Edits to an antibody Fv modelled against a DUF3791 domain-containing protein from Bacteroidales

Target sequence: MNLDVNQDNLYLFLPGKIASVASIIAANAHCSTLEAMQRFYASVTYQGLEKEETKLWHLGAVALYEMYCNQVADTSENK

Starting Fv, numbered sequentially within VH and VL: VH: QVQLVQSGGGVVQPGRSLKLSCLASGYNFTSYFMNWVKQRPGRGLEWIGRIFPYDGNTHYNQDFKDRFTISRDKSKNTLYLQMNSLRPEDTAVYYCARRGYYGFGDWGQGTLVTVSS VL: DIQMTQSPSTLSASVGDRVTITCKASENIEWDLSWYQQKPGKAPKLLIYGASSLNTGVPSRFSGSGSGTDFTLTISSLQPDDFATYYCGQNENYPLTFGQGTKVEVK

This is the structural model for those sequences.
């Protein structure tokens, strides 16, 4: 609440959001939180999240988790 | 154009079961989370749970977890809600809804379930 | 669970009025708040997501603001089509939850 979010300060908001998404991934994929974080960091969803211009930082952990799942599903079909 | 067409409602006695259906078209059924939402007459919206049709993974609101089951048939592009041990407070309109990244963007027309003693 | 509380429950207004509806979350949900419009006998319709982003096709007289726990939906000049019930909903954590609704009715 202290600043307008921009590319220079976005990093202050991401760690909590990443941890929350990773917890959801871990619970649903039955993997460790560390494995879940690695999967999320490698995802197209995270690539967008780290860019302020995408406005994905407005989305909550559930929304980001669902976006992650959709993109993983599309990639897994190899088509 | 996305369409969600619901069926399977009706009037049932307490203690009975009902299975609601939601036929999806106009998009890749396996790529979006699908949800069920309850709305009692004159009341607000209550999320029941969701399923990811790609792998069948589910998550439930605890209030419904013991009596309601969400499933899907990928070959029929159909989402289901199995409702067991029905009670008068289950009387409501039930919506299926597709979640986009930003919220519930597509909704079925709603199915009325009436549980009368 | 994250509880969503709307106010007012009912609001009487005339065409042309500026209408303001508030939604309060029981814990910080950052910007993950959506607004829905529902007319009798119809399914809800998504108006605003991410607290302030207009969904496709939604008139610009609708706007949303807020972050954290306090959010506002504003209709700058109420039109006849806007008499409806409005709900907020959060996407921050499971279970997904909604406010109890605000009915906007003819004065």
């Amino acid at each position: 609440m202290n600043l307008d979010v921009n590319q220079d300060n976005l990093y202050l908001f991401l760690p909590g959001k990443i941890a929350s998404v990773a917890s959801i991934i871990a619970a649903n994929a039955h993997c460790s939180t560390l494995e879940a974080m690695q999967r999320f960091y490698a995802s197209v969803t995270y690539q967008g999240l780290e860019k302020e211009e995408t406005k994905l930082w407005h989305l909550g952990a559930v929304a980001l988790y669902e976006m992650y799942c959709n993109q993983v599903a599309d990639t897994s079909e190899n088509k | 154009q996305v369409q969600l067409v619901q069926s399977g409602g009706g009037v049932v006695q307490p203690g009975r079961s009902l299975k609601l259906s939601c036929l999806a078209s106009g998009y890749n059924f396996t790529s979006y989370f699908m949800n069920w939402v309850k709305q009692r007459p004159g009341r607000g919206l209550e999320w029941i749970g969701r399923i990811f049709p790609y792998d069948g993974n589910t998550h439930y609101n605890q209030d419904f977890k013991d009596r309601f089951t969400i499933s899907r048939d990928k070959s029929k592009n159909t989402l289901y809600l199995q409702m067991n041990s029905l009670r008068p407070e289950d009387t409501a309109v039930y919506y299926c809804a597709r979640r986009g990244y930003y919220g519930f963007g597509d909704w079925g027309q709603g199915t009325l379930v009436t549980v009368s003693s | 669970d994250i509880q969503m509380t709307q106010s007012p429950s009912t609001l009487s207004a005339s065409v042309g009025d500026r209408v303001t509806i508030t939604c309060k979350a029981s814990e910080n949900i950052e910007w993950d708040l959506s607004w829905y419009q529902q007319k009798p006998g119809k399914a809800p319709k998504l108006l605003i997501y991410g607290a302030s982003s207009l969904n496709t096709g939604v008139p610009s007289r609708f706007s949303g603001s807020g972050s954290g726990t306090d959010f506002t939906l504003t209709i700058s000049s109420l039109q006849p089509d806007d008499f409806a019930t409005y709900y907020c909903g959060q996407n921050e954590n499971y279970p997904l939850t909604f406010g109890q609704g605000t009915k906007v009715e003819v004065k």

All structures and outcomes here are computed predictions, and none has been confirmed by experiment.

Round 1. With VH R99N in CDR-H3, computed binding stays about level. VH Arg99 packs against target Glu66 and forms a salt bridge with it, whereas Asn offers a hydrogen bond. VH Tyr101 gains packing on Glu66, while VL loses some on target Val5 and Leu59. A neutral polar partner appears adequate here, but the starting design remains the current lead.

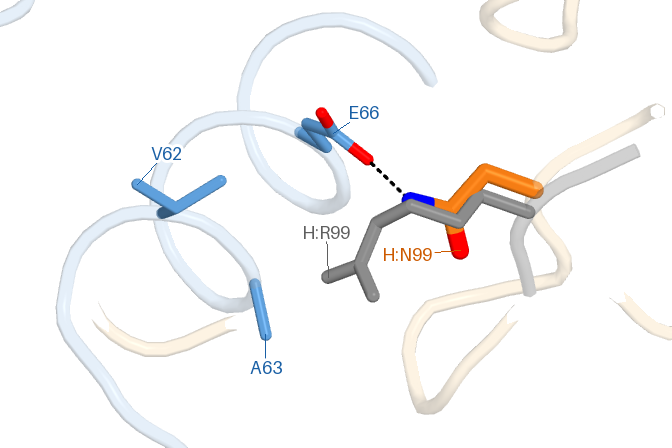
VH R99N near target Val62, Ala63 and Glu66, with the old side chain gray, the new one orange and target residues blue. Throughout, dashed lines are the polar contacts of just the one model drawn; the text follows the consensus of the predictions, so the two can differ.

Round 2. VL L96T in CDR-L3 leaves the modelled interaction essentially unchanged. VL Leu96 only grazes target Val62, and the smaller Thr has no consistent contact, so there is probably little to lose. The edit is not kept.

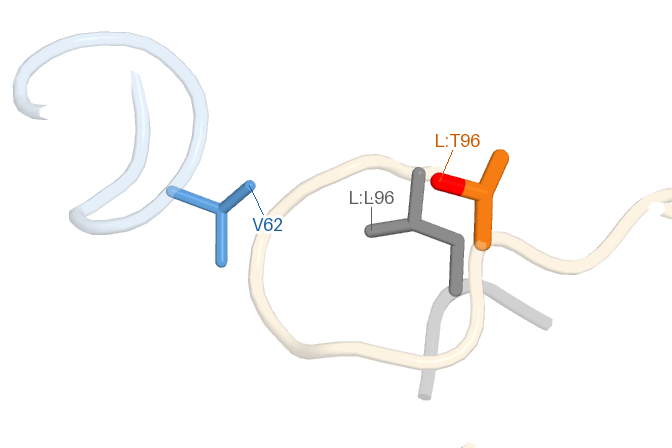
VL L96T beside target Val62.

Round 3. VH Y32H in CDR-H1 makes computed binding go up. Both rings merely brush target Asn70, and VL loses packing on target Val5 and Leu59, so the contacts do not explain the gain. This design becomes the current lead.

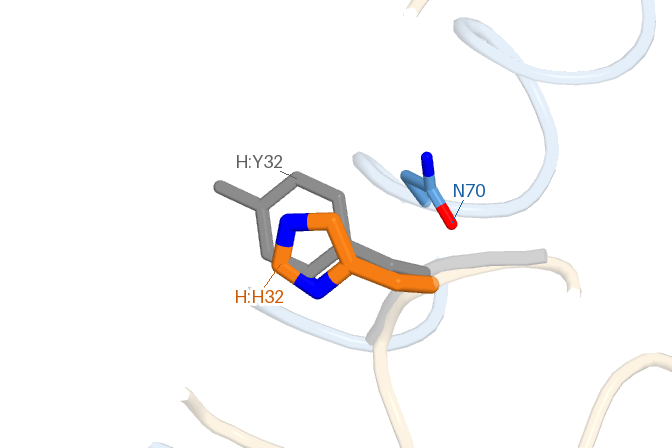
VH Y32H beside target Asn70.

Round 4. VH F52L and Y54W in CDR-H2, together with VL L96I, make the modelled interaction much weaker. In the current lead, VH Phe52 rests on target Cys69, Asn70 and Ala73, VH Tyr54 on Ala73, and VL Leu96 on Val62. The variant cannot be placed reliably on the target, so its contacts are unknown. Reshaping neighboring rings may spoil the fit along the helix, but no single edit can be blamed, and none is kept.

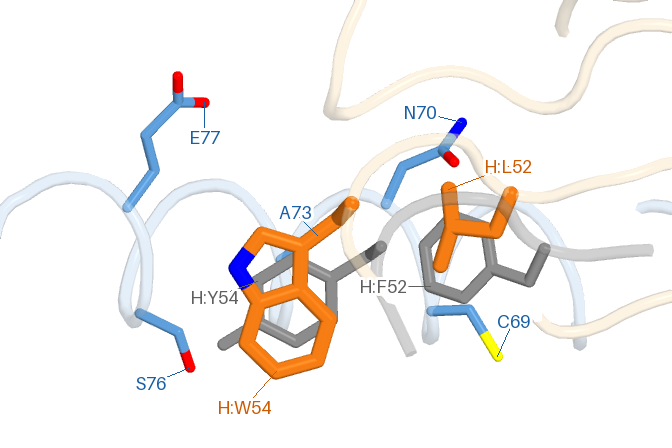
VH Y54W and F52L near target Cys69, Asn70, Ala73, Ser76 and Glu77.

Round 5. Computed binding goes down with VH Y101F in CDR-H3. VH Tyr101 packs on target Leu59 and Met67 and hydrogen-bonds to Asn70, while Phe keeps only the Met67 contact. The residues differ by a hydroxyl, which probably helps position the ring between these hydrophobic side chains and the polar Asn70. Tyr stays.

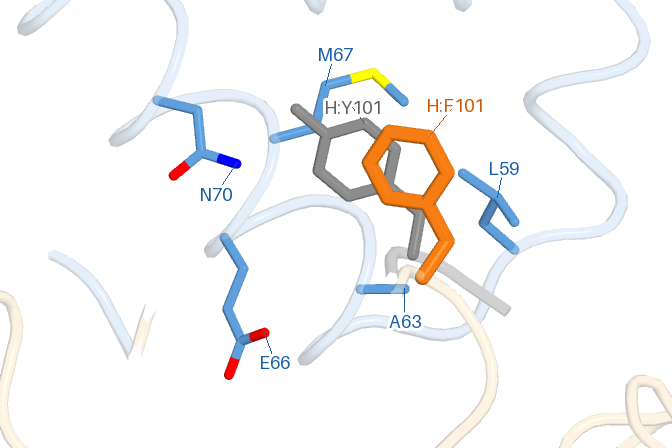
VH Y101F among target Leu59, Ala63, Glu66, Met67 and Asn70.

Round 6. VH R50N and F52H in CDR-H2, combined with VL L96H, give a design that is superior by the score. VH Arg50 hydrogen-bonds to target Asn28, whereas Asn50 bonds to Glu66. VL His96 also bonds to Glu66, replacing the packing of Leu on Val62. VH His52 keeps the Cys69 contact of Phe and trades packing on Asn70 and Ala73 for a hydrogen bond to Asn70. Elsewhere, VH Asn57 gains a bond to Asn28, and the VH Phe33 backbone bonds to Asn70 as VH Ser31 and Tyr101 stop doing so. Supplying donors to the Glu66 carboxylate plausibly helps, although the edits cannot be credited separately. All three enter the current lead.

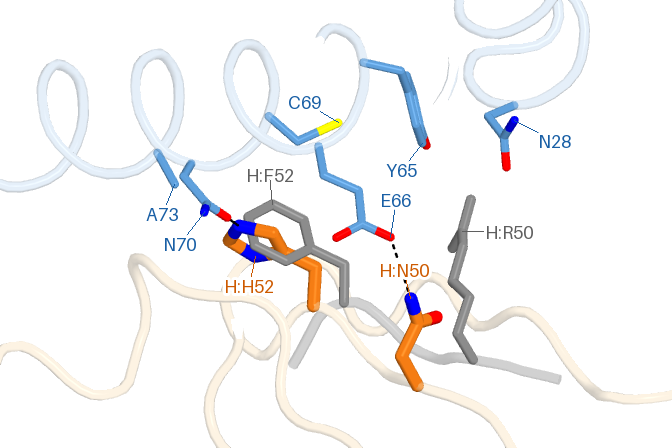
VH F52H and R50N near target Asn28, Tyr65, Glu66, Cys69, Asn70 and Ala73.

Round 7. The combination of VH H59N (CDR-H2), VL D32E (CDR-L1) and VL Y94A (CDR-L3) sends computed binding sharply down. Beforehand, VH His59 hydrogen-bonds to target Asn28 and packs on Tyr65. VL Tyr94 lies against Val62 and Glu66 and bonds to the latter, and VL Asp32 skims the target from His58 to Gly60 and at Ala63. No dependable binding geometry emerges afterward. Removing two interface rings is a plausible cause, but the individual effects are unresolved, and the set is dropped.

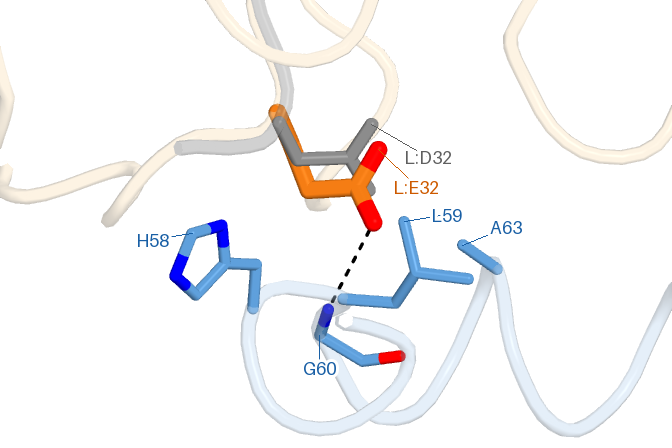
VL D32E near target His58, Leu59, Gly60 and Ala63.

Round 8. The modelled interaction gets stronger with VH S31T in CDR-H1. VH Ser31 packs on target Asp74 and hydrogen-bonds to its backbone; Thr gives up that bond but packs on both Asp74 and Glu77. VH His32 and the VH Arg99 backbone also engage Asn70, and VL Asp32 gains a backbone bond with His58, although VH Tyr102 leaves Leu56 and Leu59. The added methyl group may fit the end of the target helix more closely. Thr is carried forward.

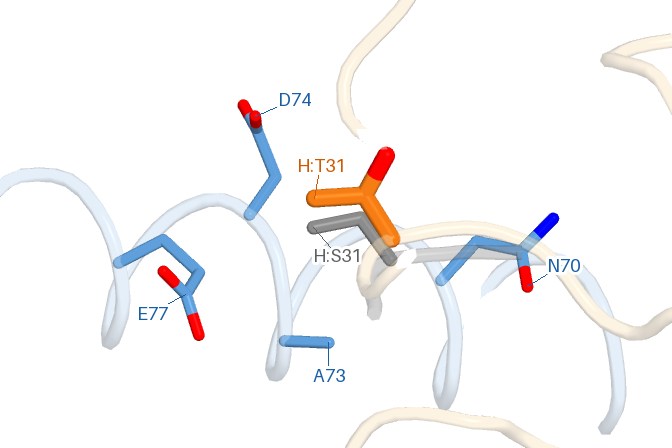
VH S31T near target Asn70, Ala73, Asp74 and Glu77.

Round 9. VL E92S in CDR-L3 raises computed binding. Glu and Ser make the same backbone-to-backbone hydrogen bond with target Val62, so the direct contact does not account for the difference. VH Tyr102 returns to target Leu56 and Leu59, and the backbone bond with His58 passes from VL Asp32 to VL Trp31, while packing on Gly60 and Ala63 is reduced. A smaller, uncharged side chain may let the surrounding loops settle better. The edit joins the current lead.

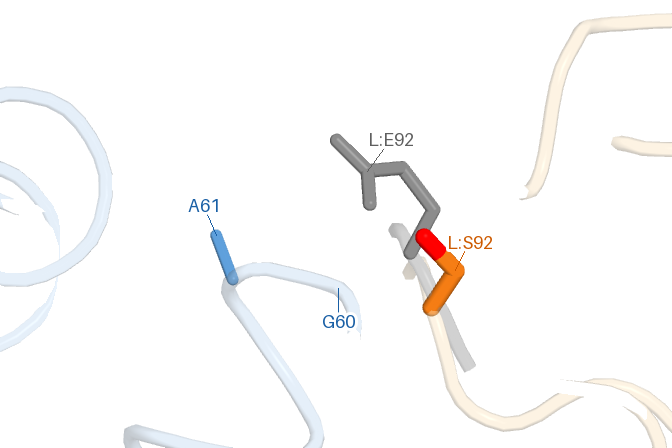
VL E92S beside target Gly60 and Ala61.

Round 10. VL D32Q in CDR-L1 is inferior by the score. VL Asp32 packs on target Leu59 and hydrogen-bonds to the Gly60 backbone. Gln retains both contacts, adds a bond to the His58 backbone and packs on Gly60. VH contacts also shift, with some gained but with VH Thr30, His32 and Arg99 losing packing on Glu77, Asn70 and Glu66, respectively. The longer side chain may displace the rest of the Fv, which would also be consistent with Glu in round 7. Asp is retained.

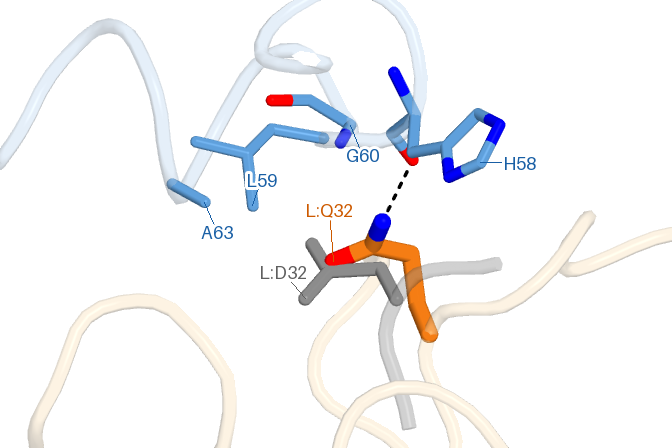
VL D32Q near target His58, Leu59, Gly60 and Ala63.

Round 11. With VH Y54W, N57I and R99Y, the modelled interaction gets weaker. VH Trp54 covers the same target residues as Tyr: Ala73, Ser76 and Glu77. VH Ile57, in CDR-H2, touches Asn28 but cannot reproduce the hydrogen bonds of Asn to Asn28 and Tyr65. VH Tyr99 makes only glancing contacts, without the salt bridge to Glu66 or the backbone bond to Asn70. The lost polar pairings are a likely cause, though no edit is tested alone. The current lead stands.

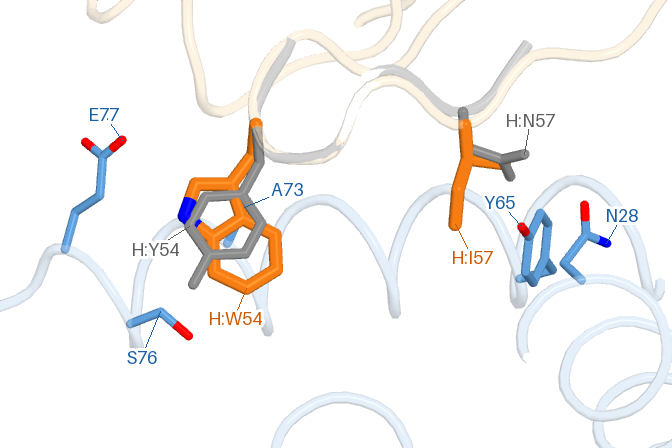
VH Y54W and N57I near target Asn28, Tyr65, Ala73, Ser76 and Glu77.

Round 12. VH Y102N in CDR-H3 lowers computed binding. The ring of VH Tyr102 lies against target Leu56 and Leu59, while Asn makes no lasting contact. A short polar amide seems poorly suited to covering these leucines, and the edit is discarded.

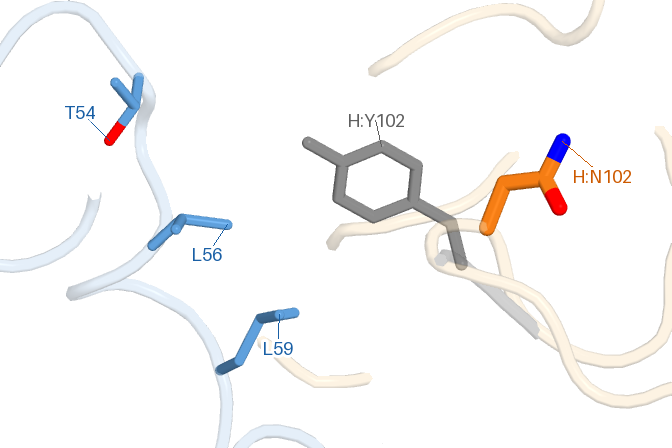
VH Y102N near target Thr54, Leu56 and Leu59.

Round 13. After VL Y94Q in CDR-L3, computed binding falls. Like Tyr, Gln touches target Val62 and hydrogen-bonds to Glu66, but it does not pack on Glu66. VH Arg99 also loses packing on Glu66, and VL Ser92 loses its backbone bond with Val62. The ring probably supports this region in a way that the hydrogen bond alone cannot, in keeping with the Ala variant of round 7. Tyr remains in place.

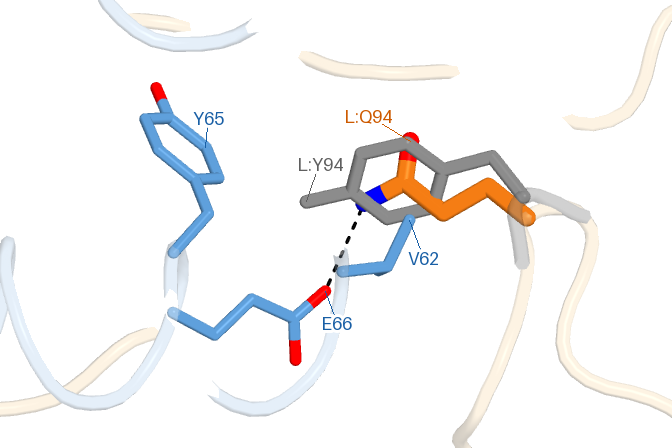
VL Y94Q near target Val62, Tyr65 and Glu66.

Round 14. VH Y102K yields a design inferior to the current lead by the score. Lys keeps no stable contact where Tyr packs on target Leu56 and Leu59. VH Arg99 also loses its packing on Glu66 and backbone bond to Asn70, and VL Trp31 its backbone bond with His58. Together with round 12, this suggests that the leucines favor a broad nonpolar face over a polar or charged side chain. Lys is not adopted.

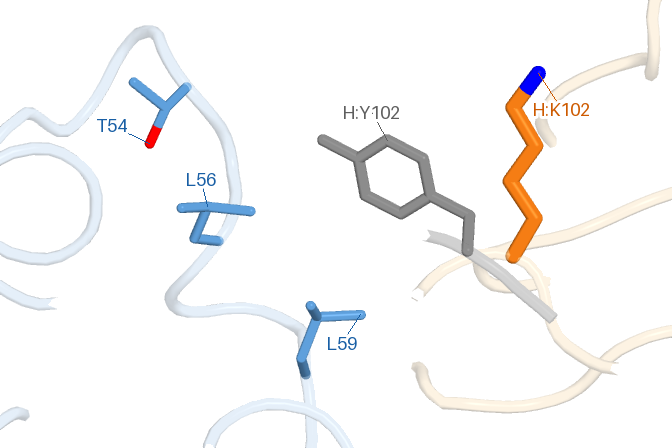
VH Y102K near target Thr54, Leu56 and Leu59.

Round 15. VH T31S, Y54F and G100T together weaken the modelled interaction. VH Ser31 still packs on target Asp74 and adds a hydrogen bond to it, and VH Phe54 preserves the contacts of Tyr. In CDR-H3, VH Gly100 barely reaches Asn70, and Thr has no regular target contact. VH His32 loses Asn70, and VH Tyr102 loses both leucines. Replacing Gly may distort the loop, but the return to Ser undoes the gain of round 8 and could also contribute. None of the edits is kept.

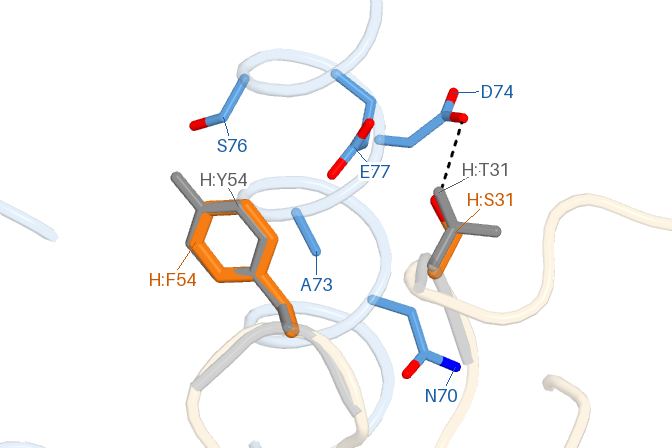
VH Y54F and T31S near target Asn70, Ala73, Asp74, Ser76 and Glu77.

Round 16. VH F33L in CDR-H1 makes the modelled interaction far weaker. VH Phe33 spans target Tyr65, Glu66 and Cys69, whereas Leu packs only on Glu66; the backbone bond to Asn70 persists. VH Arg99 gains a bond to the Ala63 backbone, but VH Asn57 loses its bond to Tyr65 and VH Tyr102 its packing on Leu56. Hydrophobicity alone appears insufficient, with the flat ring needed to bridge adjacent turns of the helix. Phe is retained.

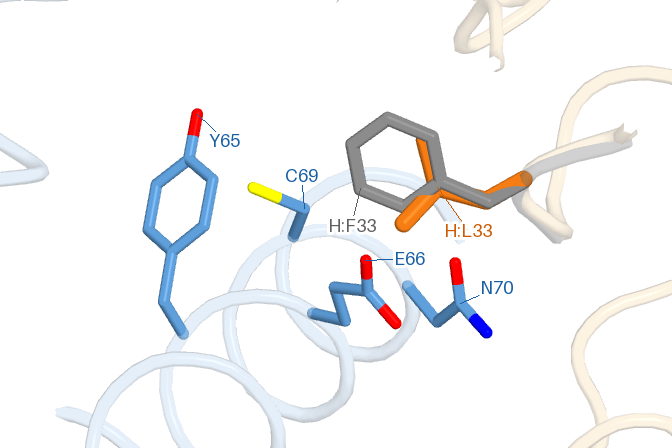
VH F33L among target Tyr65, Glu66, Cys69 and Asn70.

The best design overall is that of round 9, carrying VH S31T, Y32H, R50N and F52H with VL E92S and L96H. Its computed binding is far above that of the starting design, and its interface is predicted with confidence.

Final sequences: VH: QVQLVQSGGGVVQPGRSLKLSCLASGYNFTTHFMNWVKQRPGRGLEWIGNIHPYDGNTHYNQDFKDRFTISRDKSKNTLYLQMNSLRPEDTAVYYCARRGYYGFGDWGQGTLVTVSS VL: DIQMTQSPSTLSASVGDRVTITCKASENIEWDLSWYQQKPGKAPKLLIYGASSLNTGVPSRFSGSGSGTDFTLTISSLQPDDFATYYCGQNSNYPHTFGQGTKVEVK

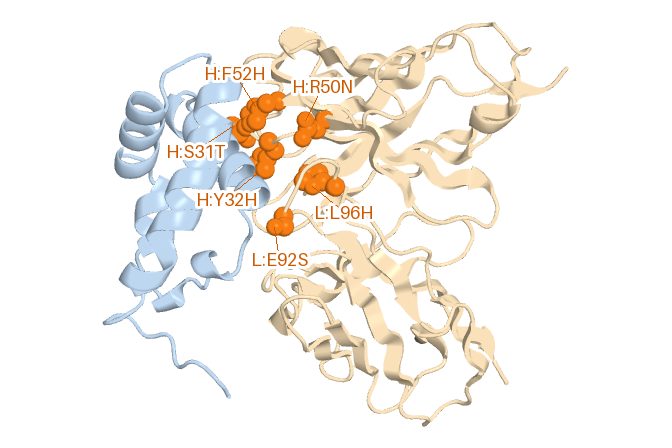
The whole final complex, with the target pale blue, the binder pale orange and side chains that differ from the start as orange spheres.

The predictions favor a binder that combines aromatic packing with polar partners along the target helix around Glu66 and Asn70. Glu66 is met by donors from VH Asn50, VH Arg99, VL Tyr94 and VL His96, while Asn70 bonds to VH His52 and the backbones of VH Phe33 and Arg99. Single edits support Phe at VH 33 over target Tyr65 and Cys69, and Tyr at VH 101 on Met67, at VH 102 on Leu56 and Leu59, and at VL 94 on Val62 and Glu66. They also favor His at VH 32 and compact side chains nearer the edges: Thr at VH 31, Asp at VL 32 and Ser at VL 92. With less direct support, VH Asn57 and His59 supply hydrogen bonds to target Asn28, and VL Glu30 pairs with Lys17.

The changes to avoid, according to the models, are exchanging the packing rings for aliphatic or polar side chains, removing the hydroxyl of VH Tyr101, lengthening VL Asp32 and, more tentatively, giving up the polar pairings of VH 57 and 99 together.